# Side-chain changes in a nanobody against GrpE

The target is GrpE from Chitinophaga, possibly a single domain of the protein, and the binder is a 117-residue nanobody.

Target sequence: MDPLLTLHIRIINQVFELDKKTTAKPELLSLQRNIDRIKQHFEEAGYTILNPLGEPYRETRVDYEASITGDMAAEMEIVNVIKPVVYYTEGGQKSILQKGVVIAAAK

Starting nanobody: EVQLVESGGGLVQPGGSLTLSCAASGFTISDSFMAWYRQAPGKKRELVASIDSDGSTNYMKSVKGRFTISRDNAKNSVYLQMNSLRAEDTAVYYCAAFDYDDVFNYWGQGTLVTVSS

Modelled complex:
């Protein structure tokens, strides 16, 4: 992978972690504006940062790696996202730069 | 080079205890989501316990109250204390690291735990 794309993904992962931490603590919510602006800059550069939290779990998805917690059930959902899905669009071609790392559980 | 090395597996009687260790090298676990997984023959790998960088923990329902995950950032290690072991806990246990500062995720080679009389 291009070293510059690798650097960008590492930065995106840190921004994703910051977003999670600041959302969890009311005293840190003032930082959300800066985090949102950083995410917007990556989006303008062709990155899409997807947080699949709360989406139905589907075995056919190729854009994340999932682990199951608890019992298997007919309907499963994503209950935790450790790393986001990161897409990159270049010349109209969308590619997966990073598979998400997610945890799924019965609804 | 990144490496996770599990140890502490073995044969134990039902009701017994074991402590699993996972020593990390090539990165600092302080910024990682760390987890223990297990896989029994013929079954899917399942998440047993996790500990995030802020120390928050989660456990699968069947081990809650019996297993305790902990981290020692100074020793760059993660532990799984397993008490009140049952036959159903028999599996290969894997340490995993999801380093927030890396594209890649890391897995150990596993350590076998057998609970049998």
């Amino acid at each position: 992978m291009d070293p510059l794309l690798t650097l960008h993904i590492r930065i995106i992962n840190q921004v994703f972690e910051l977003d999670k931490k600041t959302t969890a603590k009311p005293e840190l919510l003032s930082l959300q504006r800066n985090i949102d602006r950083i995410k917007q800059h990556f989006e303008e550069a062709g990155y899409t940062i997807l947080n699949p939290l709360g989406e139905p779990y589907r075995e056919t998805r190729v854009d994340y790696e999932a682990s199951i917690t608890g019992d298997m059930a007919a309907e499963m959902e994503i209950v935790n996202v450790i790393k986001p899905v990161v897409y990159y669009t270049e010349g109209g071609q969308k590619s997966i730069l990073q598979k998400g790392v997610v945890i799924a559980a019965a609804k | 080079e990144v490496q996770l090395v599990e140890s502490g597996g073995g044969l134990v009687q039902p009701g017994g205890s074991l402590t699993l260790s996972c020593a990390a090298s090539g990165f600092t676990i302080s910024d990682s989501f760390m987890a223990w997984y297990r896989q029994a023959p013929g079954k899917k790998r399942e998440l047993v316990a996790s500990i995030d960088s802020d120390g928050s923990t989660n456990y699968m329902k069947s081990v809650k109250g019996r297993f305790t995950i902990s981290r020692d950032n100074a020793k760059n290690s993660v532990y799984l204390q397993m008490n009140s072991l049952r036959a159903e806990d028999t599996a290969v246990y894997y340490c995993a690291a999801f380093d927030y500062d890396d594209v890649f995720n890391y897995w150990g080679q596993g350590t076998l735990v057998t609970v049998s009389s």

Numbering runs sequentially along each chain and follows no antibody scheme. All structures and binding effects described here are computed predictions, not measurements.

## The site

The site combines a helix with neighbouring strands. On the target's helix, Ile9, Arg10 and Glu17 meet the nanobody's CDR2 and CDR3 loops. The strands offer hydrophobic Ile82 and Val101, along with Lys83, which hydrogen-bonds to CDR3. The nanobody's framework also takes part, reaching target Glu59, Ser67, Ile68 and Ile103.

Each variant is made from the current lead and compared with it, beginning with the starting nanobody. Changes are always in the binder.

## Asp102→Trp and Asn105→Val

In CDR3, the backbone of Asp102 and the side chain of Asn105 hydrogen-bond to target Lys83. Relative to the current lead, this pair of changes is likely to be highly detrimental to binding. No reliable bound arrangement emerges. Added bulk or loss of the polar amide could be responsible, but the effects cannot be separated.

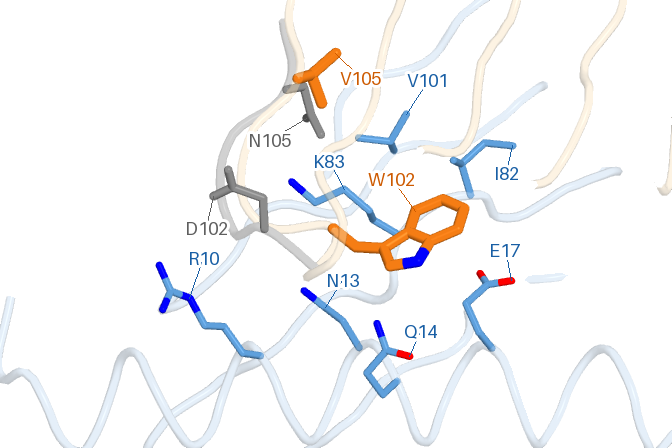
Asp102→Trp and Asn105→Val, with old side chains in gray, new ones in orange, and target residues including Arg10, Asn13 and Lys83 in blue. The close-ups each come from a single predicted structure, whose polar contacts are dashed; the description keeps to bonds found in a majority of the models.

## Asp101→Trp

Asp101 in CDR3 holds target Arg10 through a salt bridge and a backbone hydrogen bond. The model reports impaired binding for tryptophan here. The complex is too uncertain to read contacts from, though losing the charge that pairs with arginine is a plausible cause.

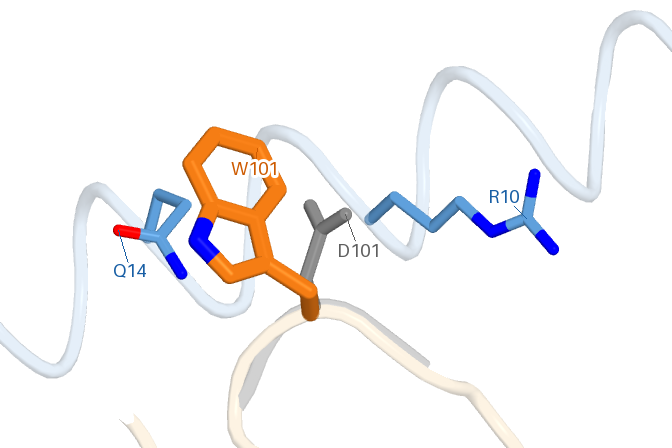
Asp101→Trp beside target Arg10 and Gln14.

## Phe98→Val

Phe98 in CDR3 rests against target Ile82 and Val101. Valine is predicted to be an affinity-reducing change. The binder's placement becomes uncertain; a small branched side chain may be unable to cover this hydrophobic patch as the ring does.

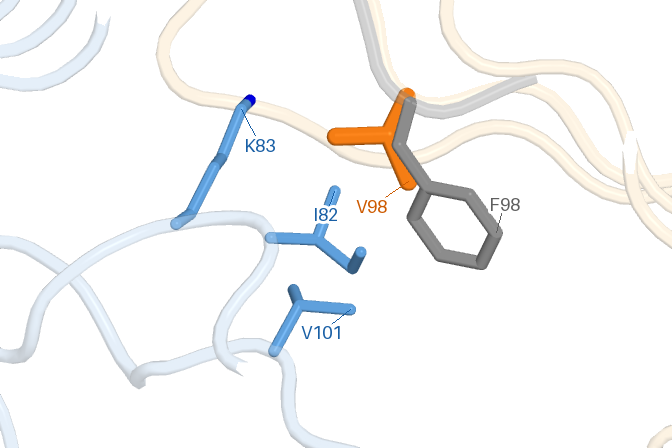
Phe98→Val with target Ile82, Lys83 and Val101.

## Phe98→Leu and Asn105→Asp

This variant replaces both the ring lying on target Ile82 and Val101 and the amide bonded to target Lys83. The calculation suggests much poorer binding. It yields no dependable structure, and this pair alone cannot show which change is responsible.

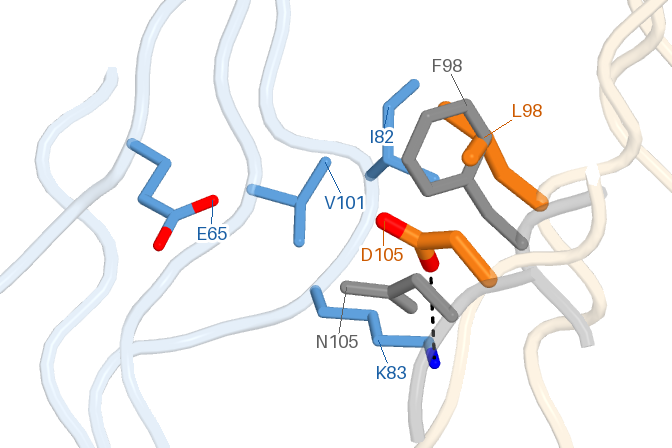
Phe98→Leu and Asn105→Asp near target Glu65, Ile82, Lys83 and Val101.

## Phe98→Leu

Here only the ring contacting target Ile82 and Val101 is replaced. The expected effect is to reduce binding greatly, again without a trustworthy complex. Leucine is thus enough for a large loss. Since it fares even worse than the smaller valine, the patch probably favors a flat aromatic shape over hydrophobic volume alone.

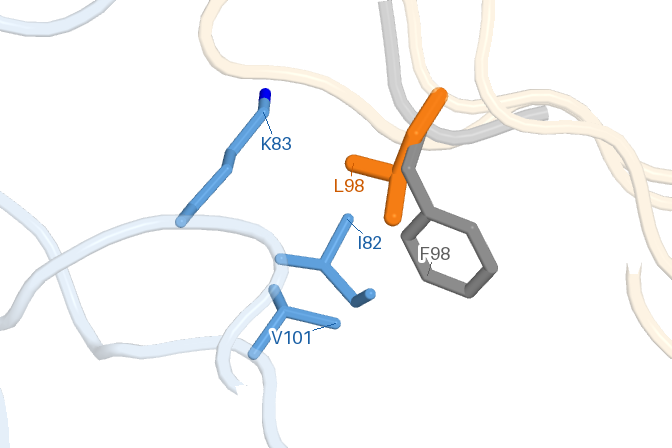
Phe98→Leu with target Ile82, Lys83 and Val101.

## Phe33→Ser

Phe33 in CDR1 leans on target Ile82. Serine is likely to be strongly detrimental to binding. The model cannot place this variant with confidence, but a small hydroxyl side chain is presumably a poor partner for isoleucine.

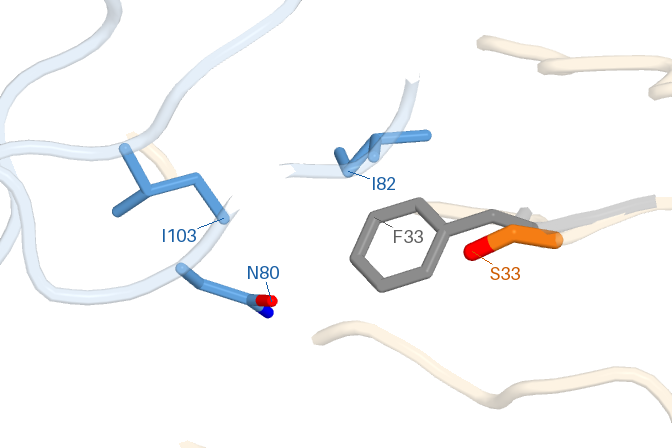
Phe33→Ser near target Asn80, Ile82 and Ile103.

## Asp99→Thr and Phe104→Pro

Both CDR3 residues hydrogen-bond to target Lys83 through their backbones. The prediction for the pair is impaired binding, with no well-defined bound geometry. Threonine's branching or proline's ring might disturb the loop's path around the lysine.

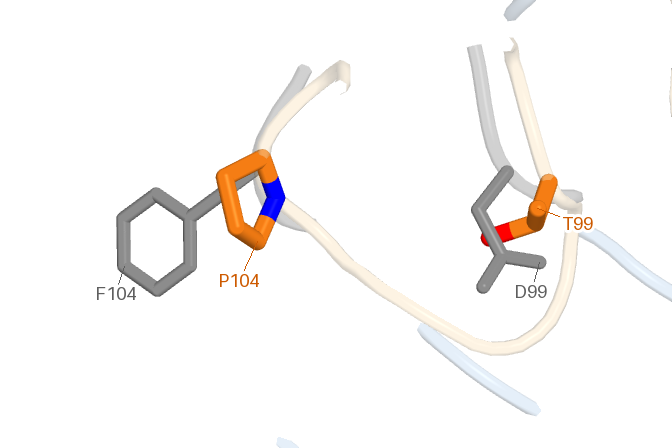
Asp99→Thr and Phe104→Pro, with no target residue close enough to be drawn.

## Phe104→Asp

Phe104 contacts target Lys83 through its backbone, while its ring has no packing partner on the target. Aspartate is computed to be an affinity-enhancing change, and this variant becomes the current lead. The backbone bond persists and no new contact explains the gain. A polar side chain may simply suit this position better than an unused hydrophobic ring.

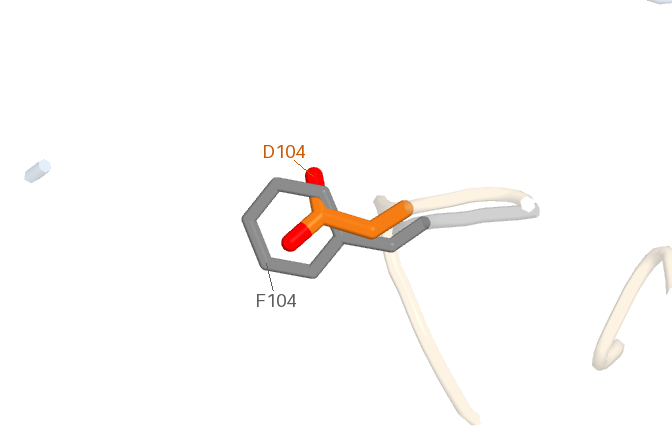
Phe104→Asp, with no target residue near enough to appear.

## Asp99→Pro and Asp104→His

Both aspartates use their backbones to engage target Lys83. Modelling suggests better binding, and both changes are carried into the current lead. The bonds to the lysine remain, and the backbone of binder Tyr100 gains a hydrogen bond to target Asn13. Proline may steady a useful loop shape, or removing negative charges may ease repulsion within CDR3. Neither change can be credited alone.

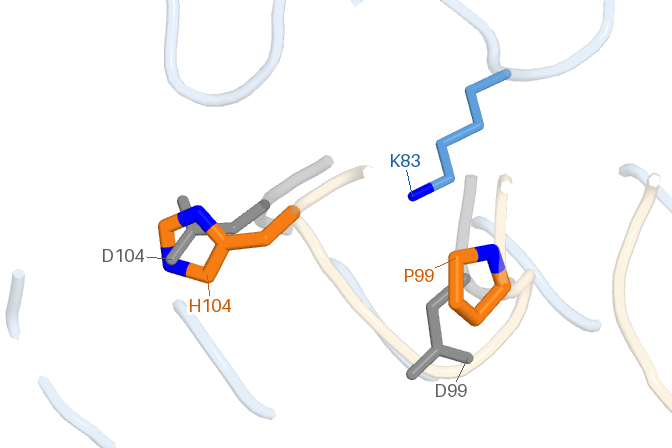
Asp99→Pro and Asp104→His around target Lys83.

## Ser53→Thr and His104→Pro

In the current lead, Ser53 of CDR2 hydrogen-bonds to target Glu17 and Lys21, and the His104 backbone bonds to target Lys83. The predicted effect of this variant is to reduce binding sharply.

Thr53 keeps serine's bonds, but Pro104 only grazes the lysine, which now bonds to the backbone of binder Val103. Binder Tyr100 loses its bond to target Asn13, and binder Asp101 its salt bridge to target Arg10. This suggests that proline distorts CDR3, although threonine may contribute to the loss.

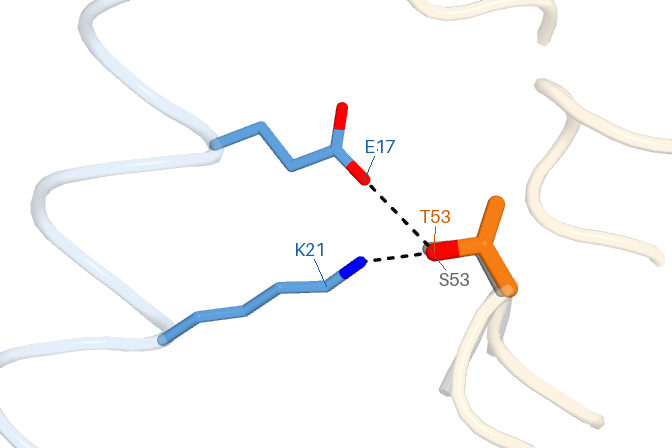
Ser53→Thr beside target Glu17 and Lys21.

## Phe33→Val

The Phe33 ring sits against target Ile82. Valine is likely to be beneficial for binding, and it joins the current lead.

Val33 still touches that isoleucine. Binder Asp52 gains a salt bridge and Tyr100 a hydrogen bond to target Lys20, while the backbone of framework Leu47 gains a bond to target Thr69. In exchange, binder Tyr37 loses its hydrogen bond to target Ser67, and Tyr100 leaves target Ile82. Taken with the serine result, this suggests that position 33 needs hydrophobic character, and that a compact side chain lets the binder settle more favorably.

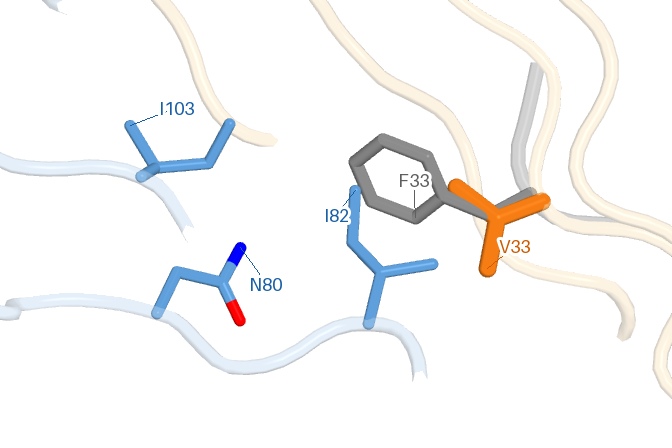
Phe33→Val near target Asn80, Ile82 and Ile103.

## Asp31→Gln

Asp31 in CDR1 hydrogen-bonds to target Gln14 but lies near the like charge of target Glu17. The model gives severely impaired binding for glutamine. Gln31 scarcely reaches Gln14, and the recently gained bonds to target Lys20 and Thr69 disappear. The short aspartate's hydrogen bond apparently matters more than any repulsion it suffers.

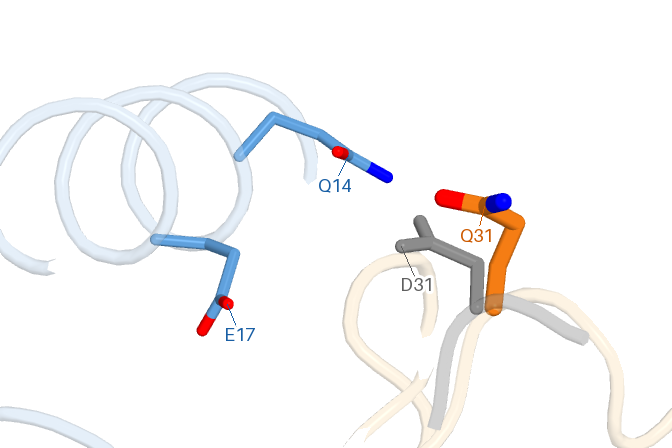
Asp31→Gln with target Gln14 and Glu17.

## Pro99→Trp

Pro99 offers its backbone to target Lys83. Tryptophan is predicted to be a strongly affinity-reducing change. The backbone bond survives, but binder Tyr100 loses its hydrogen bond to target Lys20. That hardly explains so large an effect; added bulk or lost rigidity in the loop may also matter.

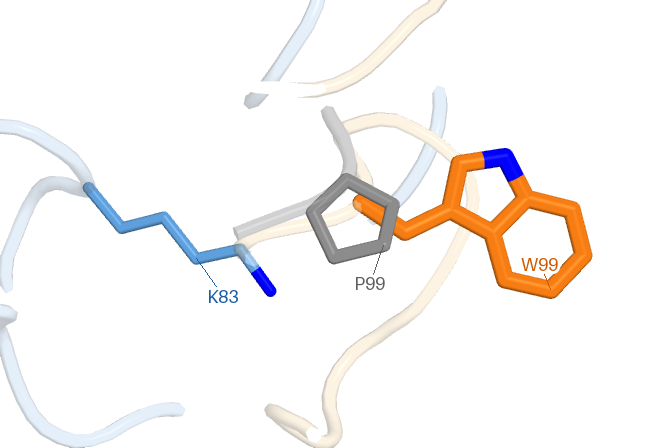
Pro99→Trp beside target Lys83.

## Asp54→Tyr and Asn105→Tyr

Asp54 in CDR2 lies against target Lys21, and Asn105 hydrogen-bonds to target Lys83. The calculation suggests far poorer binding for the two tyrosines.

Tyr54 stays against Lys21. Tyr105 trades the amide's bond for contact with target Lys83 and Val101 and a hydrogen bond to the backbone of target Lys99. Meanwhile, binder Asp31 separates from target Gln14 and Glu17, and binder Leu47 loses its backbone pairing with target Ile68. Accommodating one or both rings may shift the binder, so that new local contacts cost established ones elsewhere.

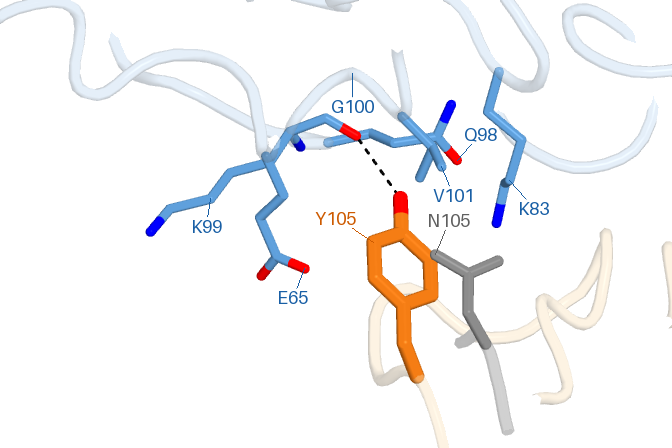
Asn105→Tyr among target residues including Lys83, Lys99 and Val101.

## Ser53→Thr and Asn105→Asp

Ser53 hydrogen-bonds to target Glu17 and Lys21, and Asn105 to target Lys83. This variant is expected to reduce binding. Thr53 retains serine's partners and Asp105 forms a salt bridge with Lys83, so the contacts do not explain the decline.

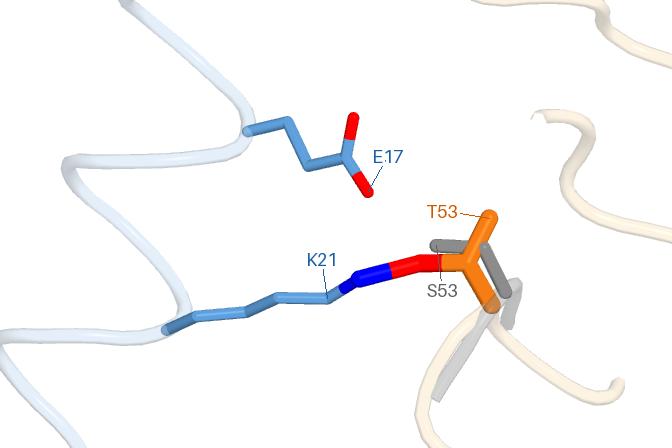
Ser53→Thr with target Glu17 and Lys21.

## Asn105→Asp

Now only the amide bonded to target Lys83 is changed. On its own, aspartate is likely to be detrimental to binding, despite again forming the salt bridge. One possible reason is that the lysine is already well supplied with backbone partners, so a charge pair fails to repay the cost of removing water from a carboxylate.

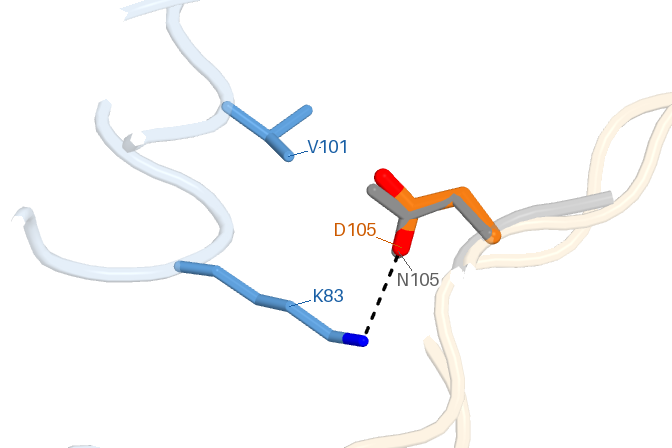
Asn105→Asp beside target Lys83 and Val101.

## Tyr100→Leu and Asp102→Phe

Tyr100 lies along target Asn13, Glu17 and Lys20, bonding to Asn13 through its backbone and to Lys20 through its side chain. The Asp102 backbone bonds to target Asn13 and Lys83. The prediction for this pair is greatly impaired binding.

Leu100 no longer reaches Lys20, and Phe102 drops the bond to Asn13. Binder Asp52 also loses target Lys20, and binder Leu47 loses target Thr69. Binder Val103 gains contact with target Gln98 and binder Asp31 moves away from target Glu17, evidently without compensating. Weaker anchoring on the helix is a plausible cause, to which either change could contribute.

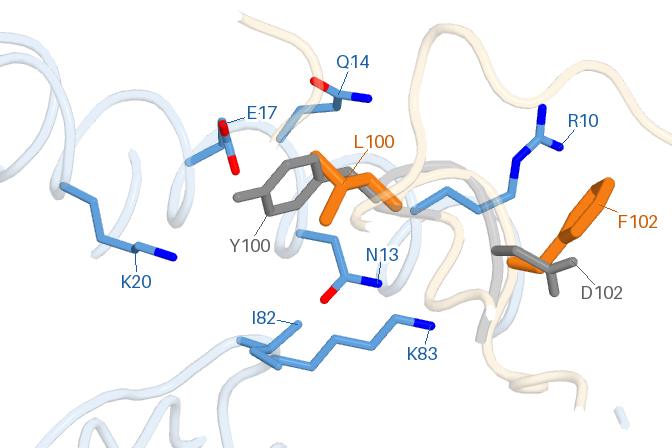
Tyr100→Leu and Asp102→Phe among target residues including Asn13, Glu17, Lys20 and Lys83.

## Val103→Pro

Val103 in CDR3 makes hydrophobic contact with target Ile9. Proline is computed to lower affinity substantially. It still touches Ile9, and binder Tyr37 regains its bond to target Ser67. However, binder Leu47, Asp52 and Ser53 lose their respective links to target Thr69, Lys20 and Lys21. A constrained backbone here may alter how the whole nanobody sits.

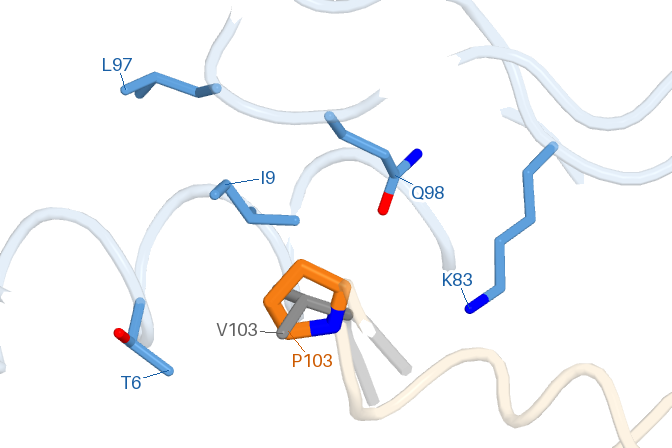
Val103→Pro near target Thr6, Ile9, Lys83, Leu97 and Gln98.

## Asp54→Glu

Asp54 rests against target Lys21, and glutamate lengthens it by one methylene while keeping the charge. Modelling suggests much poorer binding. Glu54 still meets the lysine, but binder Ser53 loses its bond to it, and binder Asp52 and Tyr100 lose their polar links to target Lys20. The extra length probably disturbs a closely fitted network.

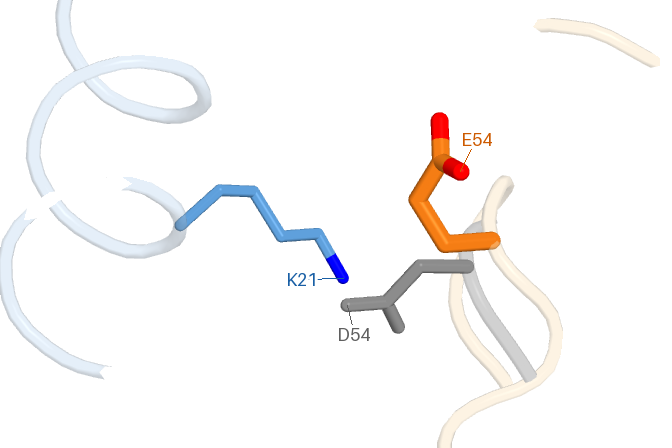
Asp54→Glu beside target Lys21.

## The design with Phe33→Val, Asp99→Pro and Phe104→His

The best design of the series carries these three changes, with position 104 reached by way of aspartate. It is predicted to bind far better than the starting nanobody, and its interface is modelled with confidence.

Final sequence: EVQLVESGGGLVQPGGSLTLSCAASGFTISDSVMAWYRQAPGKKRELVASIDSDGSTNYMKSVKGRFTISRDNAKNSVYLQMNSLRAEDTAVYYCAAFPYDDVHNYWGQGTLVTVSS

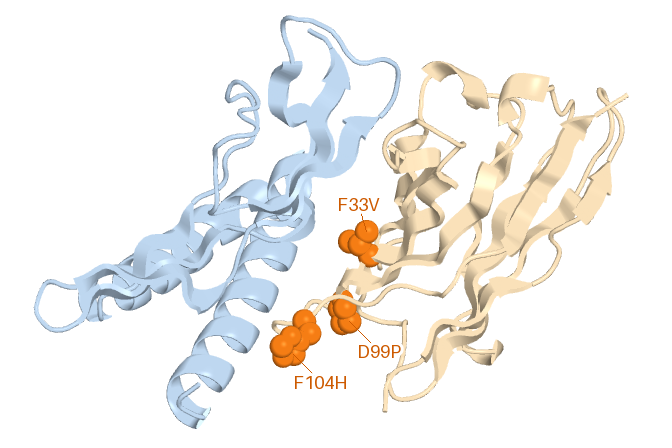
The whole final complex, with the target in pale blue, the binder in pale orange and side chains that differ from the start as orange spheres.

## What this target wants from a binder

On the target's strands, the predictions favor hydrophobic side chains of particular shapes: aromatic Phe98 over target Ile82 and Val101, and compact Val33 against Ile82. The framework extends the interface, with Leu47 pairing with the backbone of target Ile68, Tyr37 touching target Ser67, and Lys44 bridging to target Glu59.

Around target Lys83, they favor a CDR3 that presents its backbone for hydrogen bonding, supported by neutral Asn105. Pro99 with His104 is the preferred combination among those tried, with Asp102 retained.

Along the helix, they favor binder Val103 on target Ile9, acidic Asp101 at target Arg10, and Asp31 at target Gln14. Binder Tyr100 spans target Asn13 to Lys20, while the short polar side chains of binder Asp52, Ser53 and Asp54 fit around target Glu17, Lys20 and Lys21.

The predictions disfavor serine at binder position 33, aliphatic replacements at 98, tryptophan at 99 or 101, aspartate at 105, and longer side chains at 31 or 54. Proline fares poorly at 103, and also at 104, where it appears only alongside other changes. Overall, they favor keeping the helix and strand contacts intact together over adding an attractive local contact.